Designing a minibinder against an actinomycete response regulator

A phenylalanine flanked on its helix by two arginines marked the binding site on this target, a response regulator transcription factor from Actinomycetes, or possibly one domain of it. Neighbouring loops and helices completed the surface.

Target sequence: MYGDQGDRNQAIHRLKEALAGYRQAGADRDQARVRRRLRRLGIRDRHWTAVPGKPVSGWNSLTHTEQAIAELVAQGLNNKQVAGRMYLSPHTVAHHLRQAFRKLSIASRVELTRIVIERT

Starting design, a 94-residue minibinder with three helices: MDEEVVEKIEEIMEEQGEKLLKLFKRLLKASSEEEEDEIMDEIFEVHDAAQDEVKAVMDEAGASEEERREYMKVVLKANEELAEKYRELKRAAQ

In silico complex, binder last:
């Protein structure tokens, strides 16, 4: 029945939009759940966020300020040192780093460093 | 490489690791963004304190730039192990 195919296609679209949102929010647990459902529907991994114009995930989900902070963290600087380099308060650096951690769904600086290295 | 310096650094990283693992578990259970922010701030403070202690140990030893790079491999290894433990905790929470 064509309705069953329409429901499947609509479910795929909804899952792809959810995946893009979860990736932007850094919700790894929810991403994994959605990825498993997409795989059961036959959707290849490289197309899970293929909605043109949708926010990207990973490195490109970070603001320019968050990216700049992440690059200094990857050089081994702590928050006070980053604040000195960027002429920000340590509180402001912590705010941006928390946003980056949340967006990337990480809890450690070594995880952030790996993302910086792999961004190219 | 001075074995006493390495042992001091390993002790610092072990203490950091115990504190961070407790914070990682709390982070995964946090119920609000405000709670997450508080826990992340504690994670940053634990990391920065350990980093300061490692630097102090290397400064006291008069470590050269080459020696510091070698000592920092010990730090990196410990931090990589912690990151893997966090990933395991995340998988178990699904």

Every structure and binding outcome here came from computation, not experiment. A script chose the edits, and each variant was compared with the parent sequence, the best design up to that point. Edited residues always belong to the binder, and the residues they contacted belong to the target.

Variant 1. Phe24→Leu in helix 1 came with Glu80→Asp in helix 3. Phe24 had rested against the target's Ala107, and Glu80 had formed a salt bridge with Arg114. With both installed, the design was predicted to be a far inferior binder, and the parent was kept. No reliable bound arrangement emerged. Each side chain became smaller, so either may have fallen short of its partner.

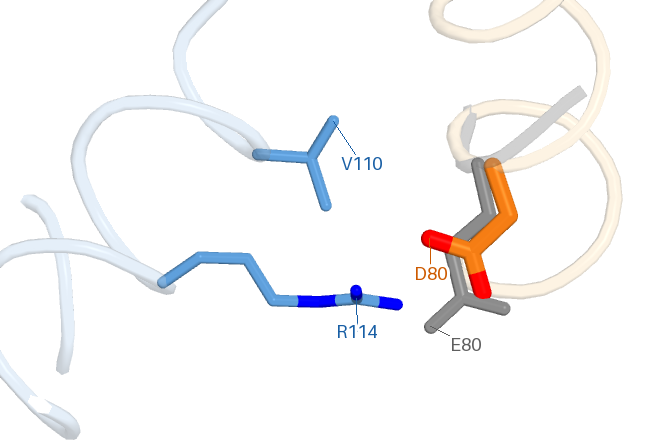
Glu80→Asp overlaid on the parent's pose near Val110 and Arg114, with the old side chain gray, the new one orange and target residues blue. Here and below, any dashes link polar atoms that lie close in one sampled model; the discussion ignores those that don't recur across predictions.

Variant 2. Glu36→Met and Phe44→Tyr both altered helix 2. Glu36 had paired with the target's Arg102, while Phe44 had nestled among Ala94, Leu97, Arg98 and Phe101. The variant was expected to bind much more weakly than the parent and was dropped. Its placement was uncertain. A hydroxyl may have been costly in that largely nonpolar patch, although a salt bridge was removed too.

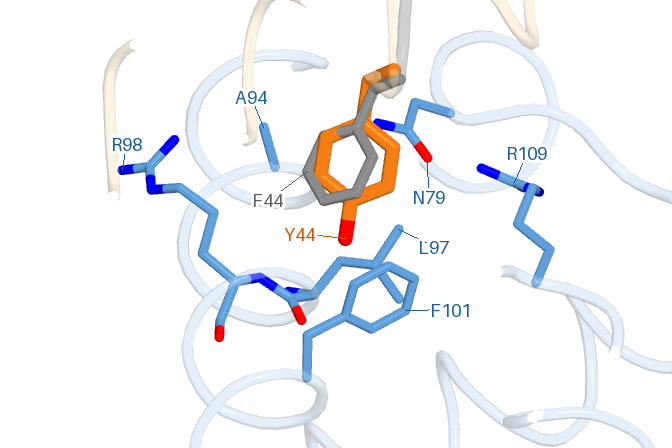
Phe44→Tyr overlaid on the parent's pose among the target's Ala94, Leu97, Arg98 and Phe101.

Variant 3. Asp41→Glu was combined with Ala83→Lys. Asp41 had packed against the target's Arg98 and formed a salt bridge with it, and Ala83 had touched Glu111. In predicted binding, the advantage went heavily to the parent, which stayed. No convincing complex formed. Lysine could in principle pair with Glu111, but either longer side chain may have crowded the interface.

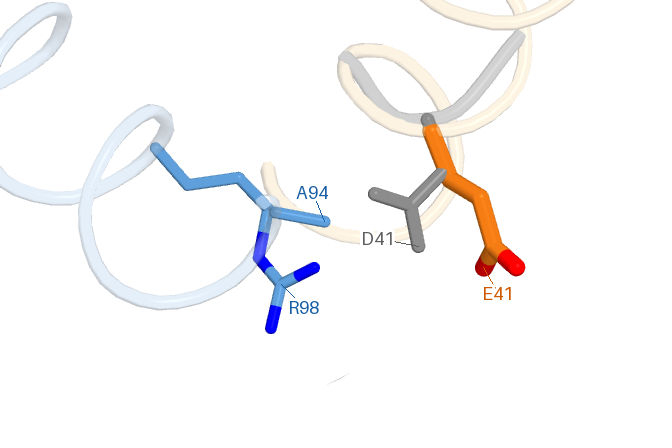
Asp41→Glu overlaid on the parent's pose beside the target's Ala94 and Arg98.

Variant 4. Ala83→Pro changed only the helix 3 residue that had touched the target's Glu111. Computed binding was higher, and this became the parent sequence. The binder shifted on the target, with Pro83 contacting Val110 as well as Glu111. Proline often strains a helix, but here its compact nonpolar ring, or its effect on the backbone, may have allowed a closer fit.

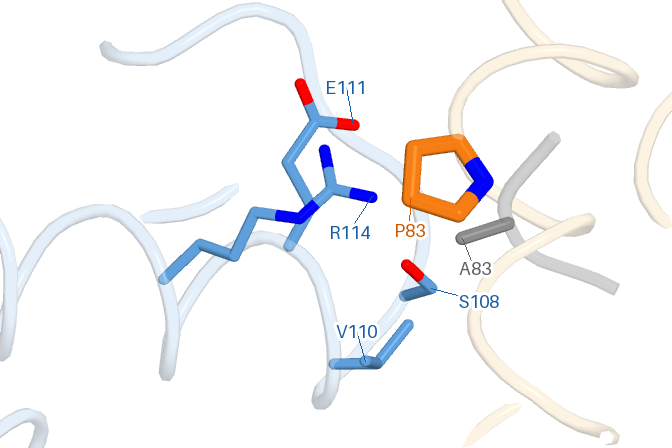
Ala83→Pro with the target's Ser108, Val110, Glu111 and Arg114.

Variant 5. Asp48→Glu accompanied Asn79→Lys. Asp48 had only grazed the target's Asn78, Asn79 and Arg109, while the binder's own Asn79 had leaned on Val110. After these edits, the model indicated a large loss in affinity, and neither was kept. There was no dependable pose to inspect. Lysine may have suited an arginine-rich surface poorly, or the longer acid may have been awkward to accommodate.

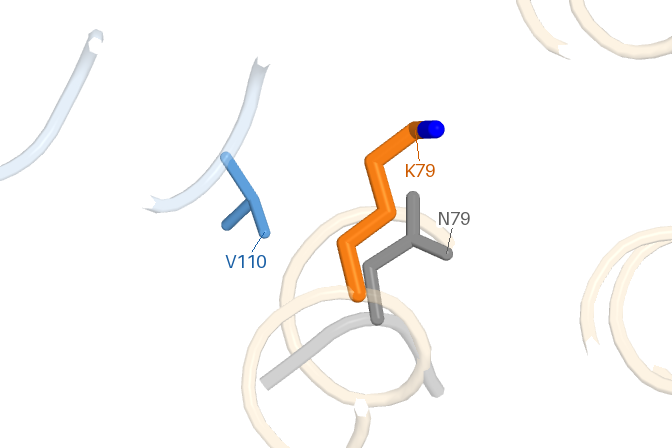
The binder's Asn79→Lys overlaid on the parent's pose near the target's Val110.

Variant 6. Asp41→Glu was tried alone, at the helix 2 position that had packed and paired with the target's Arg98. With it installed, the design was predicted to be a much poorer binder and was discarded. It could not be placed with confidence. Since the charge was unchanged, one extra methylene apparently upset the geometry. This edit might also have sufficed to explain variant 3.

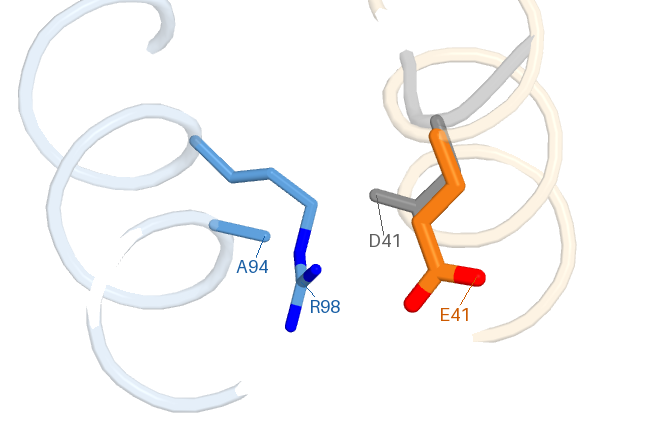
Asp41→Glu overlaid on the parent's pose, with the target's Arg98 and Ala94.

Variant 7. His47→Ala removed a helix 2 ring that had lain against the target's Arg109. The variant was expected to bind far more weakly, so histidine stayed. No trustworthy arrangement was found. A methyl group offers neither the flat packing surface nor the hydrogen bonding of histidine, and the ring probably helped to anchor the helix.

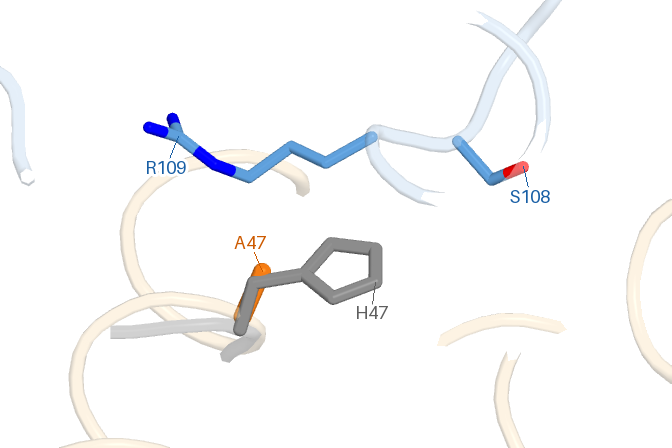
His47→Ala overlaid on the parent's pose near the target's Ser108 and Arg109.

Variant 8. Asp37→Glu and Met40→Glu changed successive turns of helix 2. Asp37 had formed salt bridges with the target's Arg98 and Arg102, and Met40 had covered Arg98 and Phe101. Modelled binding strongly favored the parent, which was retained. The variant had no well-defined pose. A carboxylate against Phe101 may have been expensive to bury, and lengthening residue 37 may have disturbed its two salt bridges.

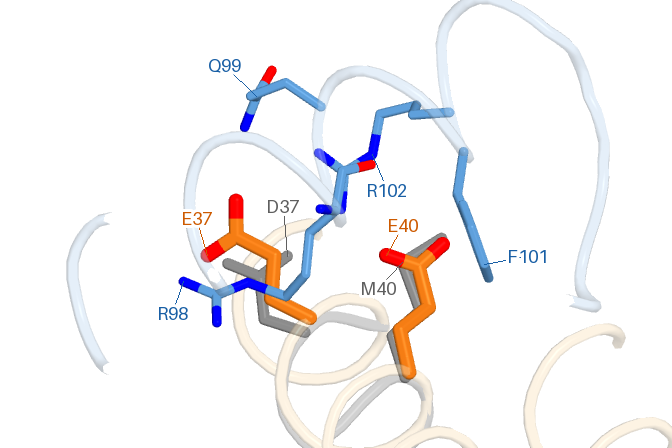
Asp37→Glu and Met40→Glu overlaid on the parent's pose beside the target's Arg98, Phe101 and Arg102.

Variant 9. Leu27→Trp was paired with Asp37→Gln. Leu27, in helix 1, had brushed the target's Ala107, whereas Asp37 had engaged both Arg98 and Arg102. Predicted binding was much lower, and the pair was set aside. The binding geometry was unresolved. Losing the charge between two arginines was a plausible cause, as was the bulk of tryptophan.

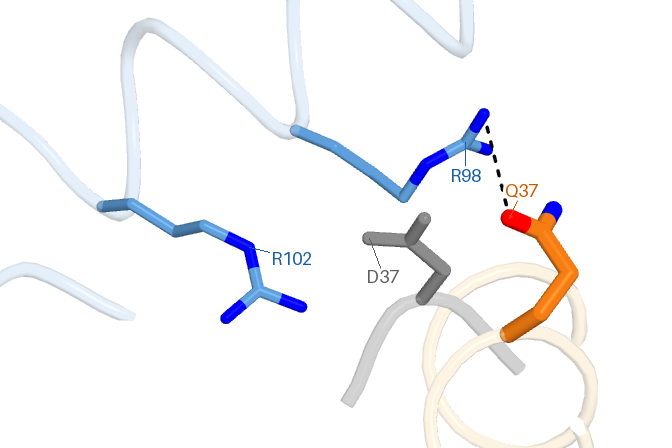
Asp37→Gln with the target's Arg98 and Arg102.

Variant 10. Leu27→Thr came with Phe44→Thr. Leu27 had made only marginal contact with the target's Ala107, but Phe44 had sat in the patch around Leu97 and Phe101. A steep loss in affinity was computed, leaving the parent in place. No credible complex appeared. Threonine is too small to replace a phenyl ring, and both edits may also have weakened the binder's helices.

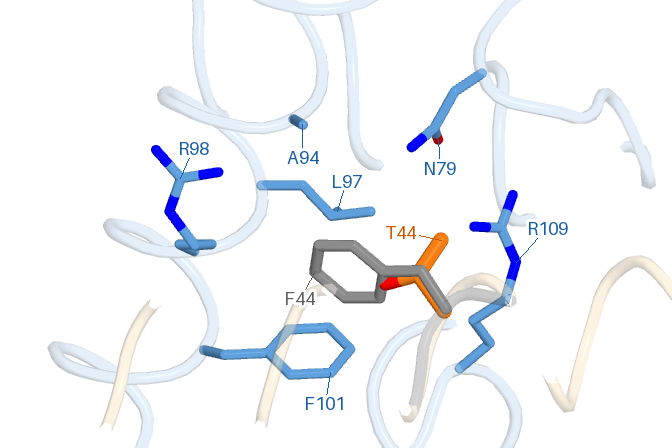
Phe44→Thr overlaid on the parent's pose among the target's Ala94, Leu97, Arg98 and Phe101.

Variant 11. Glu36→Gln neutralized a residue that had formed a salt bridge with the target's Arg102. With this edit, the design was predicted to be a roughly equivalent binder, and the parent was kept. Gln36 hydrogen-bonded to Arg102, while the binder's Gln51 lost its bond to the backbone of the target's Gly76. A polar group with the same reach apparently served about as well as the charge.

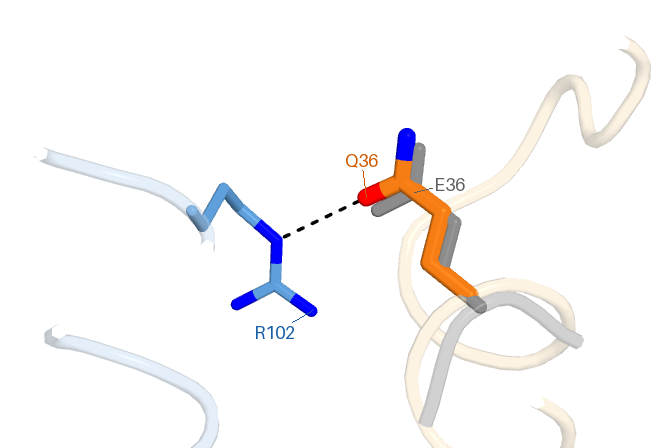
Glu36→Gln beside the target's Arg102.

Variant 12. Glu36→Asn was combined with Tyr86→Phe. Glu36 had reached the target's Arg102, and Tyr86, in helix 3, had rested on Ile106 and Ala107. Expected binding was far weaker than the parent's, and both edits were dropped. The pose was unreliable. Given variant 11, lost charge alone seemed an unlikely cause, leaving asparagine's shorter reach or the missing tyrosine hydroxyl as candidates.

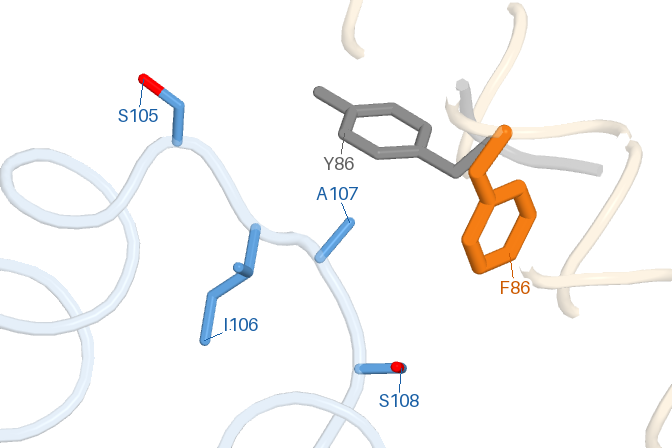
Tyr86→Phe overlaid on the parent's pose along the target's Ser105, Ile106, Ala107 and Ser108.

Variant 13. Asp37→Pro and Gln51→Glu both fell in helix 2. Asp37 had bridged the target's Arg98 and Arg102, and Gln51 had hydrogen-bonded to the Gly76 backbone. The parent held a wide advantage in predicted binding and remained. No clear docking position emerged. Proline removed an acid and may have distorted the helix, while glutamate cannot donate a hydrogen bond as glutamine does.

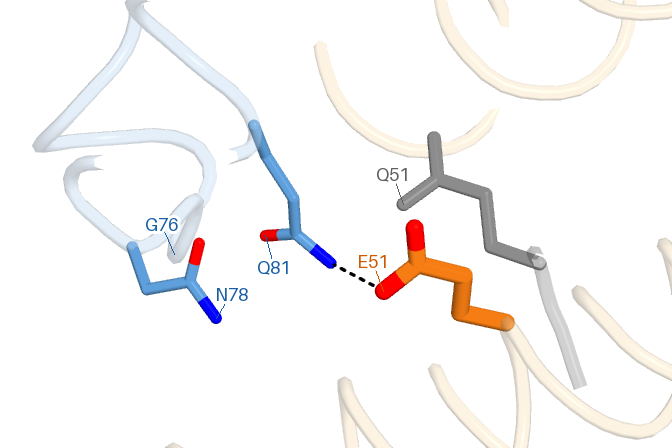
Gln51→Glu near the target's Gly76, Asn78 and Gln81.

Variant 14. Glu36→Pro accompanied Pro83→Gln. Glu36 had paired with the target's Arg102, and Pro83 had fitted against Val110 and Glu111. Computed binding was far lower, so the parent continued. The model settled on no firm arrangement. Proline could not preserve the polar contact with Arg102, and glutamine gave up the compact ring at 83, so either may have been responsible.

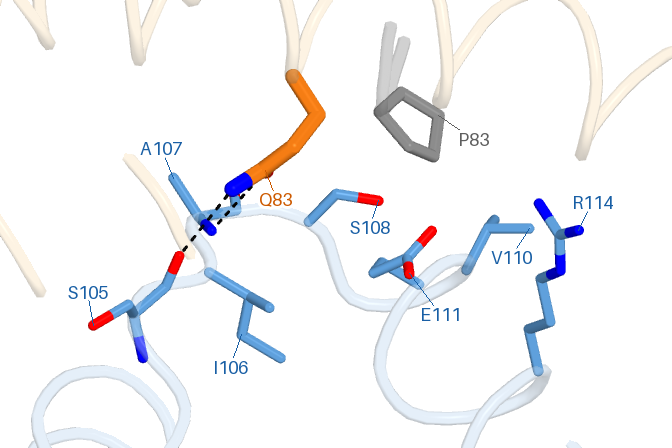
Pro83→Gln with the target's Ser108, Val110, Glu111 and Arg114.

Variant 15. Asp48→Thr was tried with Gln51→Glu. Asp48 had lightly touched the target's Asn78, Asn79 and Arg109, and Gln51 had bonded to the Gly76 backbone. These edits brought a large predicted loss in affinity and were not kept. The complex was again poorly defined. Sharing Gln51→Glu with variant 13 suggested that the amide mattered, but that edit was never tested alone.

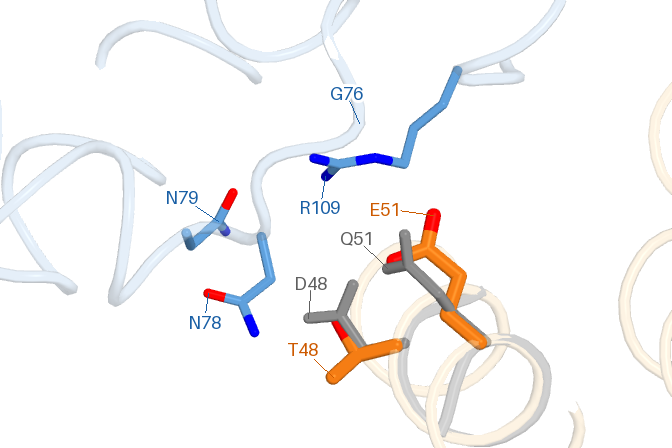
Asp48→Thr and Gln51→Glu overlaid on the parent's pose near the target's Gly76, Asn78, Asn79 and Arg109.

Variant 16. Ile43→Trp came with Arg87→Tyr. Ile43, in helix 2, had skimmed the target's Ala107. Arg87, in helix 3, had formed a salt bridge with Glu111 while lying near the like-charged Arg114. With both installed, the design was modelled as a far inferior binder and was dropped. It lacked a dependable pose. Any relief of repulsion was perhaps outweighed by the lost salt bridge or by crowding from tryptophan.

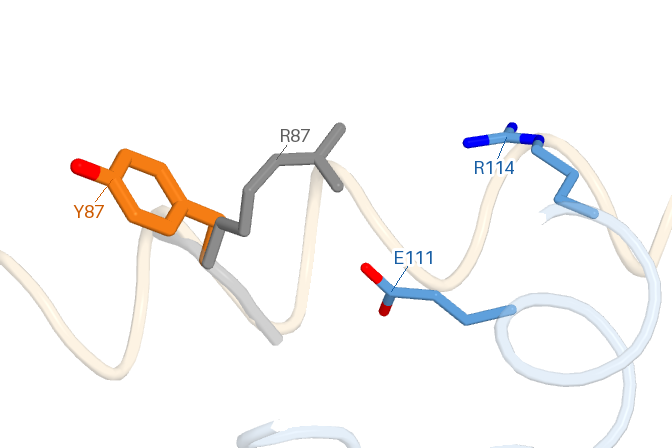
Arg87→Tyr overlaid on the parent's pose beside the target's Glu111 and Arg114.

Variant 17. Ser31→Lys was paired with Met40→Tyr. Ser31, in a loop, had made no lasting target contact, while Met40 had covered the target's Arg98 and Phe101. The variant was expected to bind more strongly and became the parent sequence. Tyr40 kept both partners, Lys31 made no stable contact, and the binder's Phe44 lost touch with Ala94. An aromatic ring can pack well against both phenylalanine and arginine, making Tyr40 the likelier contributor, though it was not isolated.

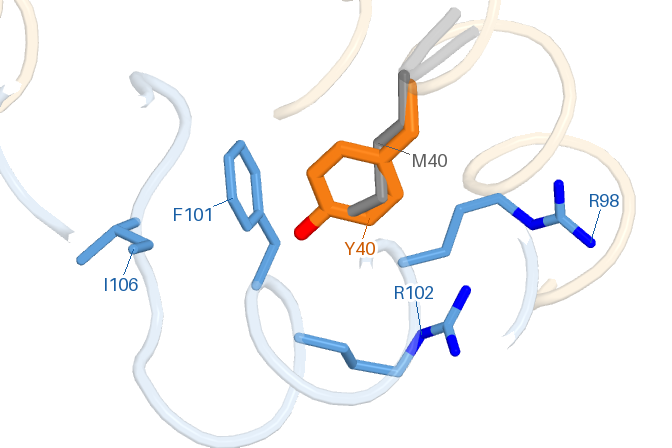
Met40→Tyr with the target's Arg98, Phe101, Arg102 and Ile106.

Variant 18. Phe24→Met was combined with Ile39→Val. Phe24 had rested on the target's Ala107, and Ile39, in helix 2, had had no persistent target contact. In predicted binding, the advantage went to the variant, and both edits were carried forward. Met24 still touched Ala107, Val39 stayed clear of the target, and the binder's Lys90 gained a hydrogen bond to Ser105. The contacts did little to explain the gain, which may have reflected subtle repacking within the binder.

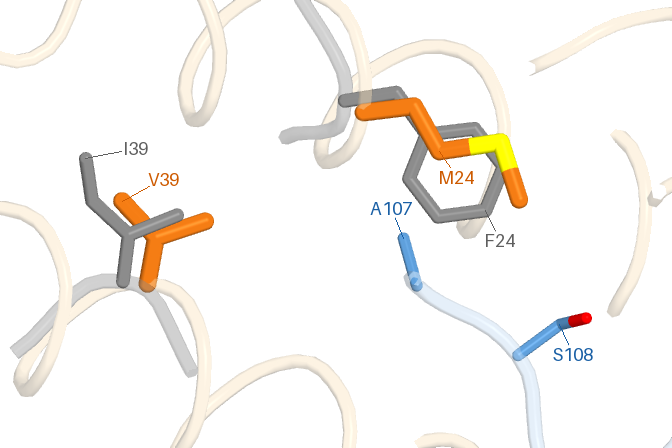
Phe24→Met and Ile39→Val, with the target's Ala107 and Ser108.

Variant 18 was the best design overall, carrying Phe24→Met, Ser31→Lys, Ile39→Val, Met40→Tyr and Ala83→Pro. It was predicted to bind far better than the starting design, with a confidently modelled interface.

Final sequence: MDEEVVEKIEEIMEEQGEKLLKLMKRLLKAKSEEEEDEVYDEIFEVHDAAQDEVKAVMDEAGASEEERREYMKVVLKANEELPEKYRELKRAAQ

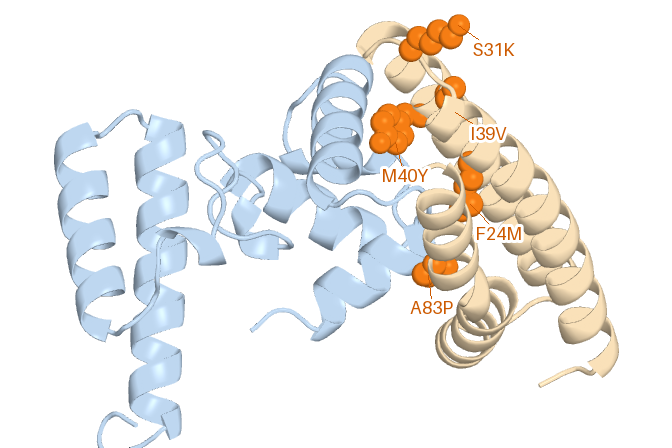
The final complex, with the target pale blue, the binder pale orange and side chains that differ from the start as orange spheres.

The predictions favored a binder whose helix 2 combined acids and rings. Asp37 and Asp41 paired with the target's Arg98, and Asp37 also reached Arg102. Position 36 accepted glutamate or glutamine as a partner for Arg102. Tyr40 and Phe44 covered Phe101 and Arg98, with Phe44 extending to Leu97. Further along, His47 packed against Phe101, Ser108 and Arg109, Asp48 paired with Arg109, and the Gln51 amide bonded to Arg109 and the Gly76 backbone.

On helix 3, the models favored compact Pro83 against the target's Val110 and Glu111, with Tyr86 on Ile106 and Ala107, a positive Arg87 facing Glu111, and Lys90 bonding to Ser105. Helix 1 contributed nonpolar Met24 against Ala107.

The clearest changes to avoid, each predicted to be very costly alone, were lengthening Asp41 to glutamate and trimming His47 to alanine. Paired edits argued more tentatively against replacing Asp37, Phe44, Asp48 or Gln51, putting an acid at 40, or placing a long polar side chain at 83. On this arginine-rich surface, the predictions favored acids of the proper length alongside closely fitted rings.